# A nanobody against dephospho-CoA kinase

A glutamine on a helix sits in the middle of this binding site, on dephospho-CoA kinase from Chlorobiales. Around it lie hydrophobic side chains, a strand and several charged residues. A structure prediction model produced every structure and binding outcome described here, and none is measured.

Target sequence: MNNRPLLVGVTGGLGSGKSTVCRILAEYGCEIFEADSVARQLQVTDPVIIEGIRRLFGNEVYQMRADGVLWLDRPAIARRVFADASLLQKLNRLIHPAVYSVFQSAVDDARRKGINVLVKEAAILFESGGDTLLDCIVVVTADRELRIQRALQRGGASREDIIRRINAQWPQEELVRRADYVIDNSGTFDQLKSRTRQVYELIVRDAL

Starting nanobody: EVQLVESGGGLVQAGGSLRLSCVASGINFRFALMAWYRQPPGNERDWVATIFDKHINYADSVKGRFTVSRDNAKNTLYLQMNSLEPEDTATYYCWDYNTDIWGQGTLVTVSS

Folding the sequences together gives this model.
């Protein structure tokens, strides 16, 4: 008897709206594994990762706050890895195995709970090889200028920074070529809900 | 809407035990970084313990006496408190890292 959840990847370029698609999928009973959030949380909880980051970036990137939570100066790390691709690679080699371990635990938990679909949401899915154990991949797309405007509205970055981040990612067309399904988010929220429902129903049907 | 609701507080004699619960709604509980804090009367809020996945950390003052656990099926975080001392008297809060939301708290009073 096979009760393994269907493993669905959801990815898309900066500003495409992949998190909105995942919130819609959660309403259908899907469990959402937010890979980037898990990575961020591991950086302040996993002793091996914390020690590795101290070795790579120095002890000063961490602060023990009075509230007992370890805080990480992510802007400082971002500036250094932007200037040094080798350092970025070392950081990724440090973090990604632990994220994978949490994901495997999530698969086991979803199986035990009878969850039918486990969604892996990640900004960098194909680029990291994170797609290799997934049953299918959904790519969320949107017009480039709309993606830039959405990223600007969220705040915290200049237009130039946003463009630089978009250009550092694989082109949206490359993601689309590799996708099993594409959800365009260039329209209204109601259109996004409708497209997401249609794709979800195809995914579940095709898995039977 | 994110909500955290603590329960299980009460009056207990020194050396006794209590188990606190925190029921979470509106968060992705399975993958949440959560913590227990306490605020002794007239004092600042102190960190007690943190849990994320399999990573659990405790303040030195509670190590060996307190245990954090979670039940993902019930979206519930627990704090098992053993060998309670009068110094453990406080309002206990649960907290979610990603949302920065606190519960309303549950009062624990340890009498000598």
């Amino acid at each position: 008897m096979n009760n393994r959840p269907l493993l669905v990847g959801v990815t898309g370029g900066l500003g495409s709206g992949k998190s909105t698609v995942c919130r819609i999928l959660a309403e259908y009973g899907c469990e959402i594994f937010e890979a980037d959030s898990v990575a961020r949380q591991l950086q302040v909880t996993d002793p091996v990762i914390i020690e590795g980051i101290r070795r790579l970036f120095g002890n000063e990137v961490y602060q023990m706050r009075a509230d007992g939570v370890l805080w990480l100066d992510r802007p400082a790390i971002a500036r250094r890895v932007f200037a040094d691709a080798s350092l970025l690679q070392k950081l990724n080699r440090l973090i990604h195995p632990a994220v994978y371990s949490v994901f495997q635990s999530a698969v086991d938990d979803a199986r035990r709970k009878g969850i039918n679909v486990l969604v892996k949401e990640a900004a960098i899915l194909f680029e990291s090889g994170g797609d290799t154990l997934l049953d299918c991949i959904v790519v969320v797309t949107a017009d480039r200028e709309l993606r830039i405007q959405r990223a600007l509205q969220r705040g915290g970055a200049s237009r130039e920074d946003i463009i630089r981040r978009i250009n550092a990612q694989w082109p949206q067309e490359e993601l689309v070529r590799r996708a099993d399904y594409v959800i365009d988010n260039s329209g209204t929220f109601d259109q996004l809900k409708s497209r997401t429902r249609q794709v979800y129903e195809l995914i579940v049907r095709d898995a039977l | 809407e994110v909500q955290l609701v603590e329960s299980g507080g009460g009056l207990v004699q020194a050396g006794g035990s209590l188990r606190l619960s925190c029921v979470a709604s509106g968060i992705n509980f399975r993958f949440a970084l959560m913590a227990w804090y306490r605020q002794p009367p007239g004092n600042e809020r102190d960190w007690v313990a943190t849990i994320f996945d399999k990573h659990i950390n405790y303040a030195d003052s509670v190590k060996g006496r307190f245990t954090v656990s979670r039940d993902n099926a019930k979206n519930t975080l627990y704090l098992q408190m053993n060998s309670l001392e009068p110094e453990d008297t406080a309002t206990y809060y649960c907290w979610d890292y990603n949302t920065d939301i606190w519960g309303q708290g549950t009062l624990v009073t340890v009498s000598s």

Residues are numbered sequentially along each chain, without an antibody numbering scheme. The central glutamine is the target's Gln41. All changes are in the binder, and each variant is built on and compared with the template, the best design so far.

## The central helix and its surroundings

Problem: What follows from Leu33Arg+Phe52Arg, in CDR1 and CDR2?

Solution: The pair is predicted to be severely damaging. In the template, Leu33 rests against the target's Gln41 and Thr45, while Phe52 covers target Val38, Gln41, Leu42 and Thr45. The model cannot place the variant reliably. Charged side chains probably suit this largely nonpolar patch poorly, though their separate effects are unknown.

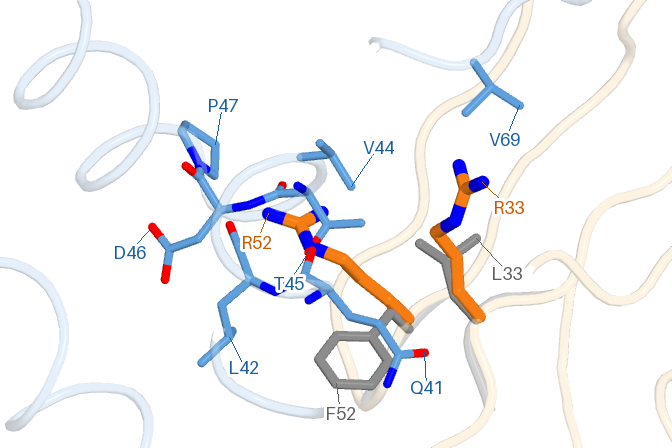
Leu33Arg+Phe52Arg, laid onto the earlier design's pose near target Gln41, Leu42 and Thr45, with old side chains gray, new ones orange and target residues blue. Only one of the repeated predictions is pictured each time, with dashes for its possible hydrogen bonds; the text counts only contacts that most of the models share.

Problem: How does Asn57Gln+Asn98Arg, in CDR2 and CDR3, fare?

Solution: Predicted affinity increases, and this variant becomes the template. Asn98 hydrogen-bonds to the target's Ser37, whereas the longer, positive Arg98 forms a salt bridge with target Glu34. Asn57 only grazes target Thr45, and Gln57 makes no lasting contact. The charge pair is a plausible cause, but neither change is tested alone.

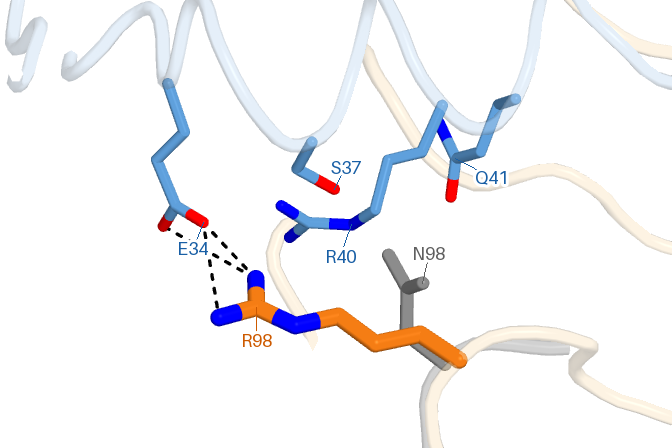
Asn98Arg beside target Glu34, Ser37, Arg40 and Gln41.

Problem: What does Phe52Met do in CDR2?

Solution: The variant is less likely to bind, by the model. Methionine reaches the same target residues as phenylalanine, but the binder's Tyr37, Trp47 and His55 lose packing on target Asp67, Gly68 and Thr45, respectively. A flexible chain may seat the binder less firmly than a flat, rigid ring.

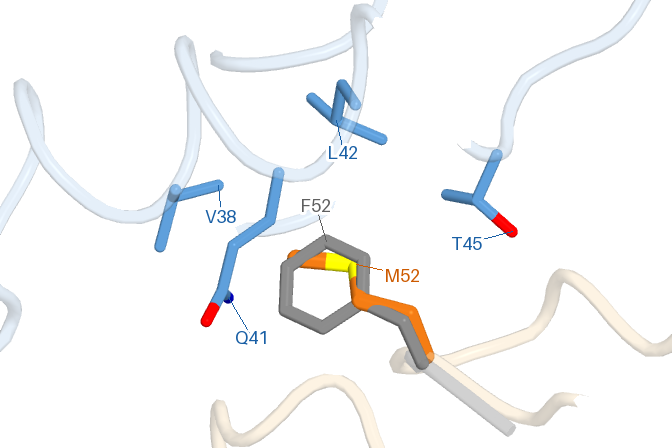
Phe52Met with target Val38, Gln41, Leu42 and Thr45.

## Between strand and helices

Problem: What is the effect of Phe31Leu in CDR1?

Solution: Predicted affinity decreases sharply. Phe31 lies among the target's Ile32, Phe33, Val38, Val102 and Ala106, and its backbone hydrogen-bonds to target Gln41. Leucine keeps only the packing on Phe33 and Val38, and the neighboring binder Arg30 loses its hydrogen bond to target Ser105. Leucine seems too small to span this hydrophobic hollow.

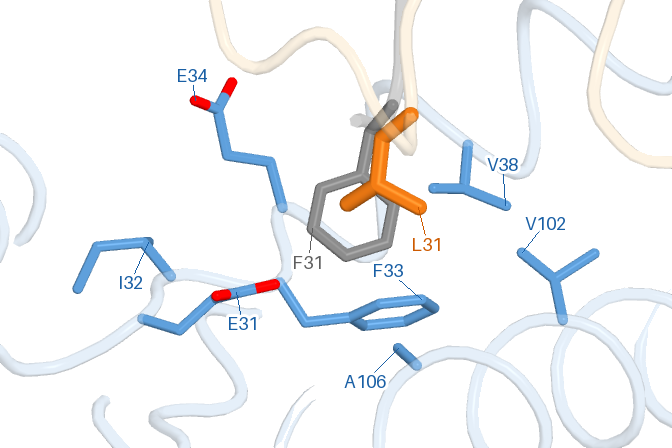
Phe31Leu among target Ile32, Phe33, Val38, Val102 and Ala106.

Problem: Where does Asn28Ser+Tyr97Phe, in CDR1 and CDR3, leave the design?

Solution: It is computed to be highly unfavorable. In the template, Asn28 hydrogen-bonds to the backbone of target Ile32, and Tyr97 lies against target Gln41 and Val69. No dependable complex emerges for the variant. Serine may be too short to reach the strand, and phenylalanine lacks tyrosine's hydroxyl; either could matter.

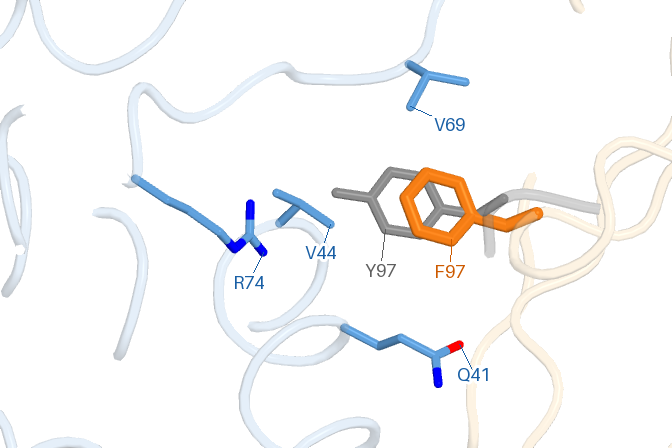
Tyr97Phe near target Gln41, Val44, Val69 and Arg74.

## Along both helices

Problem: What happens with Asp53Tyr in CDR2?

Solution: The change is expected to hurt. Asp53 touches the target's Val102. Tyrosine keeps that contact, packs against target Ser105 and hydrogen-bonds to target Ser101. However, binder Arg30 loses its bond to Ser105 and now lies near both target Glu31, forming a salt bridge, and the like-charged Lys113. Binder Phe31 also leaves target Ile32. The bulky ring may gain its contacts by displacing CDR1.

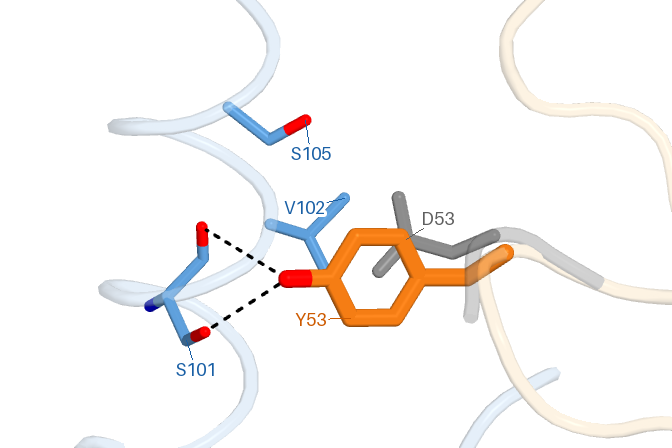
Asp53Tyr beside target Ser101, Val102 and Ser105.

Problem: How does Leu33Met+Tyr97Val, in CDR1 and CDR3, compare with the template?

Solution: The model makes it less likely to bind. Met33 stays on the target's Gln41 but trades Thr45 for Val69, while the small Val97 holds neither of the tyrosine's partners, Gln41 and Val69. Binder Trp95 also comes off Val69, and binder Phe31 loses its backbone bond to Gln41. New hydrogen bonds from binder Trp47 and Asn72 to target Asp67 and Asp109 apparently fail to compensate.

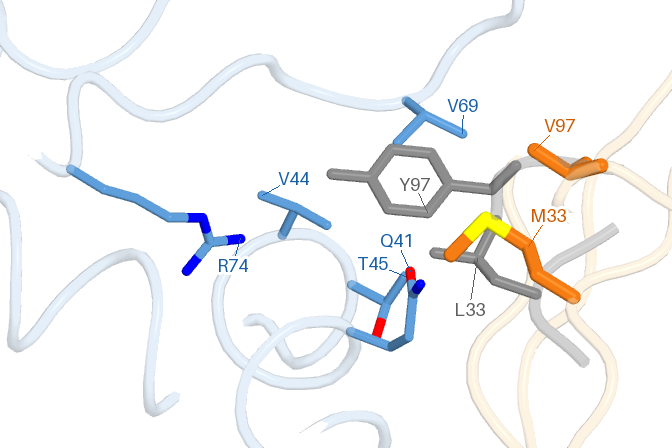
Leu33Met+Tyr97Val near target Gln41, Thr45 and Val69.

Problem: What comes of Phe52Tyr+Lys54Arg, both in CDR2?

Solution: The pair is computed to be unfavorable. Arg54 hydrogen-bonds to target Ser101, which lysine only brushes. Tyr52, however, loses target Val38, as does binder Phe31, and both Phe31 and binder Tyr97 lose contact with target Gln41. The added hydroxyl may sit awkwardly on the nonpolar patch, although the arginine could also be responsible.

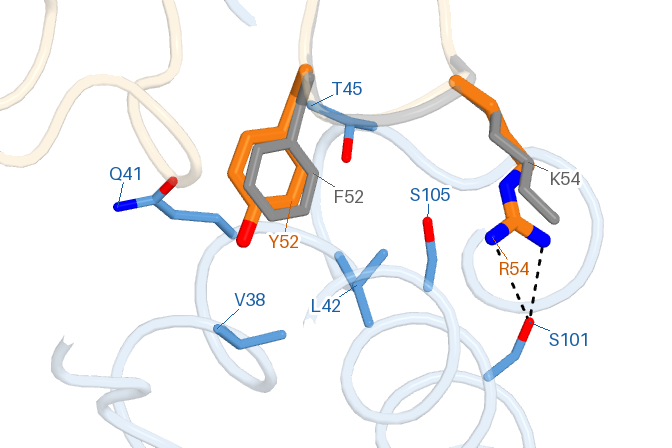
Phe52Tyr+Lys54Arg with target Val38, Leu42, Thr45 and Ser101.

Problem: And Phe52Ile+His55Asn, in the same loop?

Solution: A steep decrease in affinity is predicted. The template's His55 packs against target Thr45 and Asp46 and hydrogen-bonds to the latter, alongside the patch that Phe52 covers. The variant has no reliable binding position. Exchanging both rings for smaller side chains may leave too little surface against this helix.

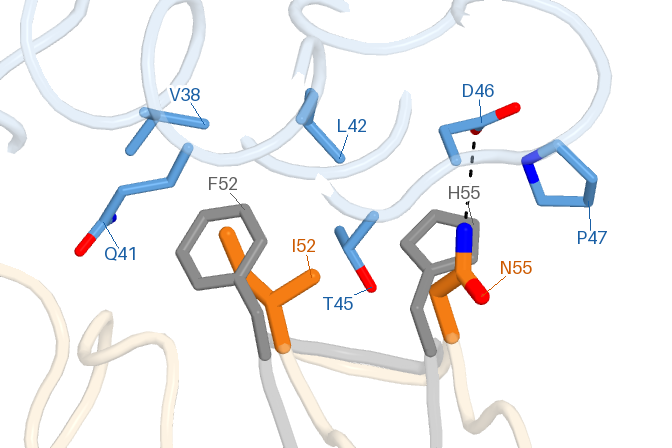
Phe52Ile+His55Asn near target Val38, Leu42, Thr45 and Asp46.

Problem: What does Phe52Trp do on its own?

Solution: It is predicted to be tolerated, with no clear gain, so the template stays. Tryptophan covers the target's Val38, Gln41, Leu42 and Thr45, as phenylalanine does. Binder Phe31 and Leu33 give up some contact with the target, while binder Trp47 and Asn72 gain hydrogen bonds to target Asp67 and Asp109. Set beside methionine, this suggests the patch prefers a flat aromatic face.

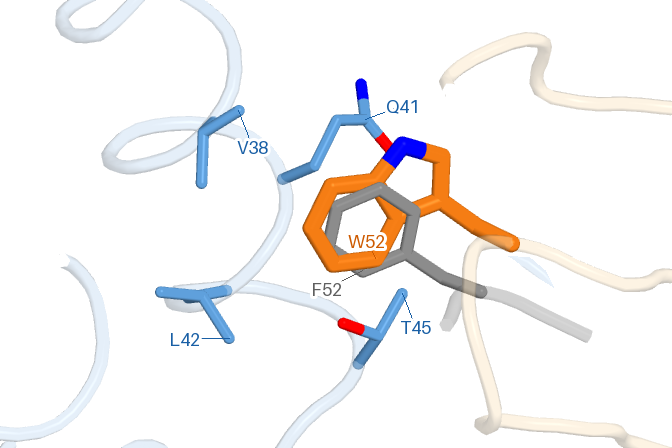
Phe52Trp against target Val38, Gln41, Leu42 and Thr45.

Problem: What is the result of Lys54His+His55Lys in CDR2?

Solution: The swap is predicted to be advantageous and is carried into the template. Where Lys54 hardly meets the target, His54 packs against and hydrogen-bonds to target Asp109. Lys55 keeps only a glancing contact with target Asp46. Binder Asp53 and Gln57 gain hydrogen bonds to target Ser105 and the Thr45 backbone. These gains seem to outweigh Asp53's approach to the like-charged Asp109 and some lost packing, including that of binder Phe31 on target Val38 and Val102.

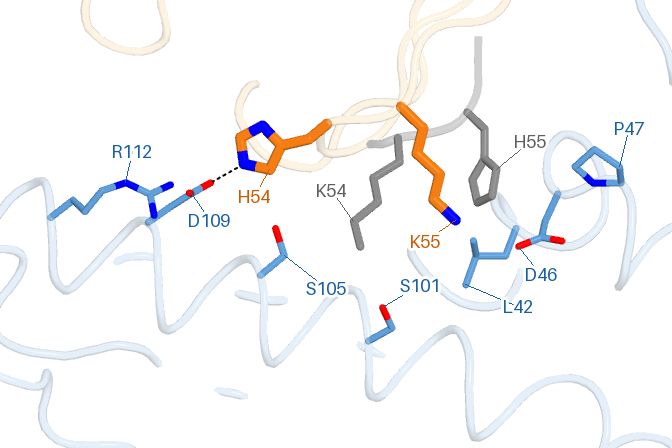
Lys54His+His55Lys near target Asp46, Ser105 and Asp109.

## The charged rim and the binder's loops

Problem: How does Arg30Asn+Phe52Trp, in CDR1 and CDR2, fare?

Solution: The variant is far less likely to bind, by the model. The template's Arg30 hydrogen-bonds to target Ser105 and forms a salt bridge with target Asp109, which a short, neutral asparagine cannot do. The model finds no convincing arrangement for the complex. Since Trp52 is tolerated on the preceding template, suspicion falls on Asn30, though it is not isolated.

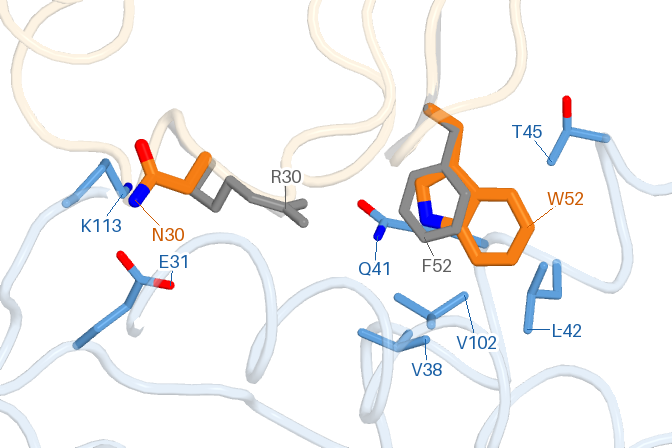
Arg30Asn+Phe52Trp laid onto the earlier design's pose, near target Glu31, Val38, Leu42 and Lys113.

Problem: What follows from Tyr97Gln+Arg98His in CDR3?

Solution: The pair is expected to hurt badly. In this template, Tyr97 packs against the target's Gln41, Val44 and Trp71 and hydrogen-bonds to its Arg74, while Arg98 merely skims target Ser37 and Gln41. The variant cannot be placed with any certainty. Losing the well-connected ring is the likelier cause, but the histidine may contribute.

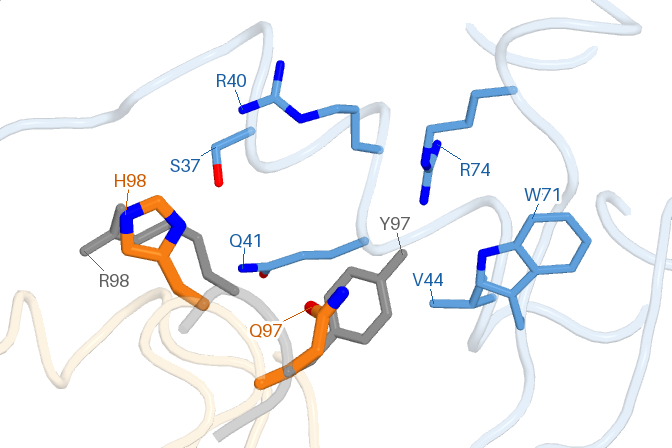
Tyr97Gln+Arg98His near target Ser37, Gln41, Val44, Trp71 and Arg74.

Problem: What is the effect of Arg30Lys in CDR1?

Solution: Predicted affinity decreases greatly. Lysine still touches target Asp109 and stays near target Lys113, but its salt bridge moves to target Glu31 and the bond to target Ser105 disappears. Binder Asp53 also loses Ser105, and binder Phe52 and Gln57 lose contacts with target Thr45. Charge alone appears insufficient: arginine's broad guanidinium group can engage Ser105 and Asp109 together.

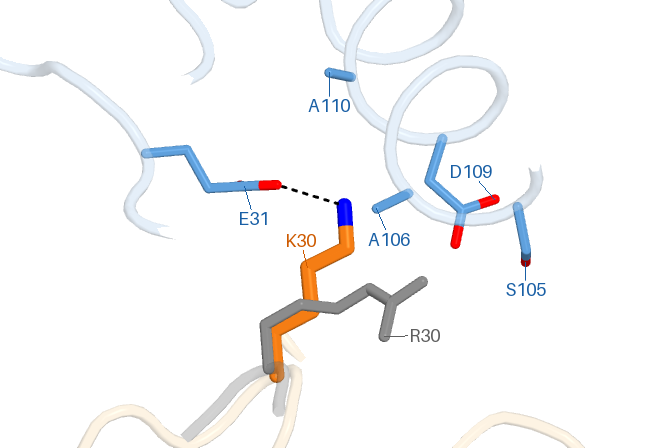
Arg30Lys with target Glu31, Ser105 and Asp109.

Problem: What does Thr99Ser do in CDR3?

Solution: It is computed to be favorable, and the template takes it up. Neither threonine nor serine holds a contact with the target. Next door, binder Arg98 regains its salt bridge with target Glu34, though it also nears the positive target Arg40. Removing a methyl group may let the loop settle differently, an indirect effect.

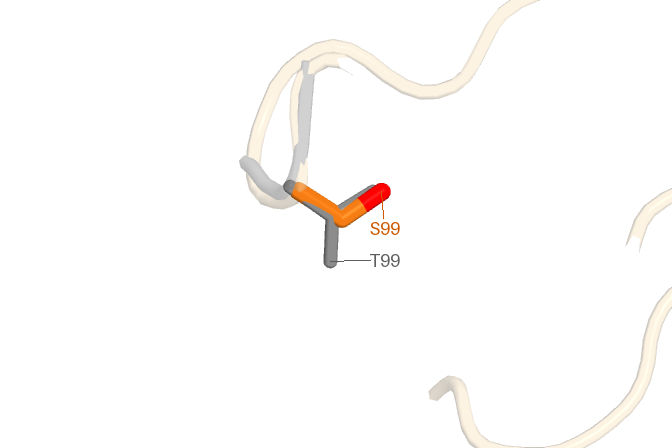
Thr99Ser, with no target residue close enough to be drawn.

Problem: How does Tyr97Arg+Asp100Asn, in the same loop, turn out?

Solution: The model predicts it to be very damaging. The template's Tyr97 packs on target Gln41 and Val44 and bonds to target Arg74, and Asp100 forms a salt bridge with target Arg65. No trustworthy complex is obtained for the variant. Adding a positive charge and removing a negative one beside these target arginines probably creates repulsion, on top of losing the ring.

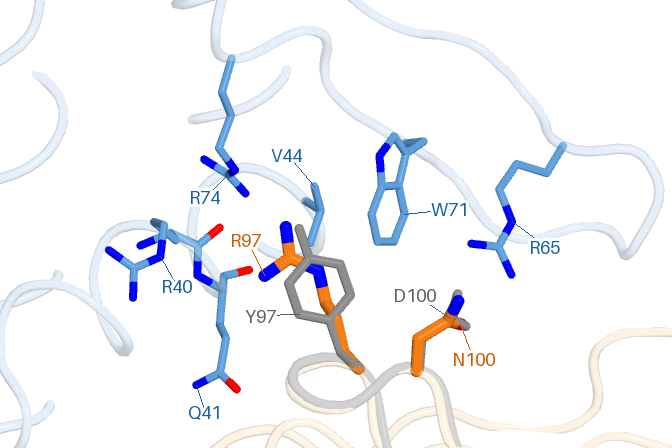
Tyr97Arg+Asp100Asn laid onto the earlier design's pose, near target Gln41, Val44, Arg65 and Arg74.

Problem: What happens with Ala32Val in CDR1?

Solution: The change is expected to hurt considerably. Alanine and valine both only graze the target's Gln41. Binder Asn28 loses a hydrogen bond to target Glu34, and binder Arg98 moves away from target Arg40. These shifts do not explain so large an effect; the branched side chain may distort the loop between Phe31 and Leu33.

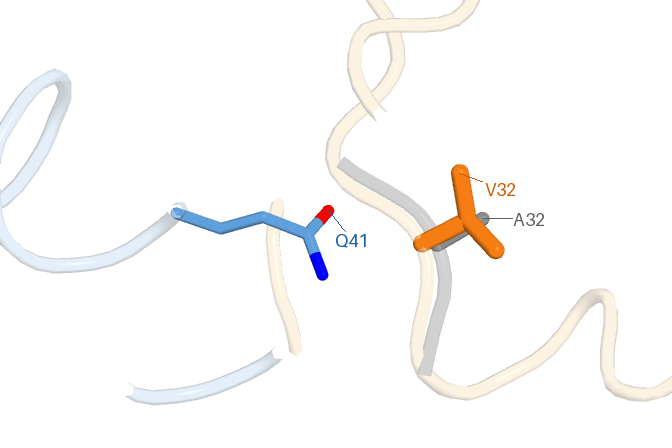
Ala32Val beside target Gln41.

## The whole interface

The best design carries Lys54His+His55Lys+Asn57Gln+Asn98Arg+Thr99Ser. By the model, it is far more likely to bind than the starting nanobody, and its interface is predicted with confidence.

Final nanobody: EVQLVESGGGLVQAGGSLRLSCVASGINFRFALMAWYRQPPGNERDWVATIFDHKIQYADSVKGRFTVSRDNAKNTLYLQMNSLEPEDTATYYCWDYRSDIWGQGTLVTVSS

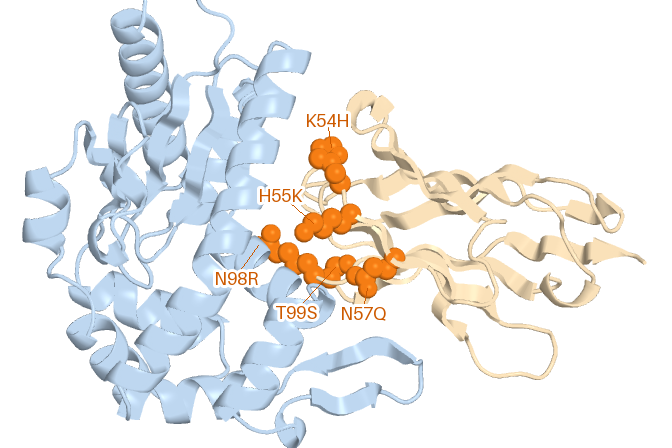
The final complex, target pale blue and binder pale orange, with side chains that differ from the start as orange spheres.

At the center, the predictions favor aromatic binder residues: Phe31 in the hollow by target Ile32, Phe33 and Ala106, and phenylalanine or tryptophan at 52 over target Val38, Gln41, Leu42 and Thr45. Binder Leu33 and Tyr97 also lie against Gln41. Every variant replacing either is computed to be unfavorable, though always with a second change present.

Around the rim, the predictions favor well-matched polar groups. Binder Arg30 and His54 engage target Ser105 and Asp109, binder Asn28 bonds to the target strand, and binder Gln57 bonds to target Thr45. Binder Arg98 and Asp100 pair with target Glu34 and Arg65. Small side chains are preferred at binder positions 32 and 99, although they have little or no target contact.

The predictions argue against replacing the central rings with aliphatic or charged side chains, placing a bulky ring at binder position 53, adding positive charge near target Arg65 and Arg74, and treating lysine as a substitute for binder Arg30.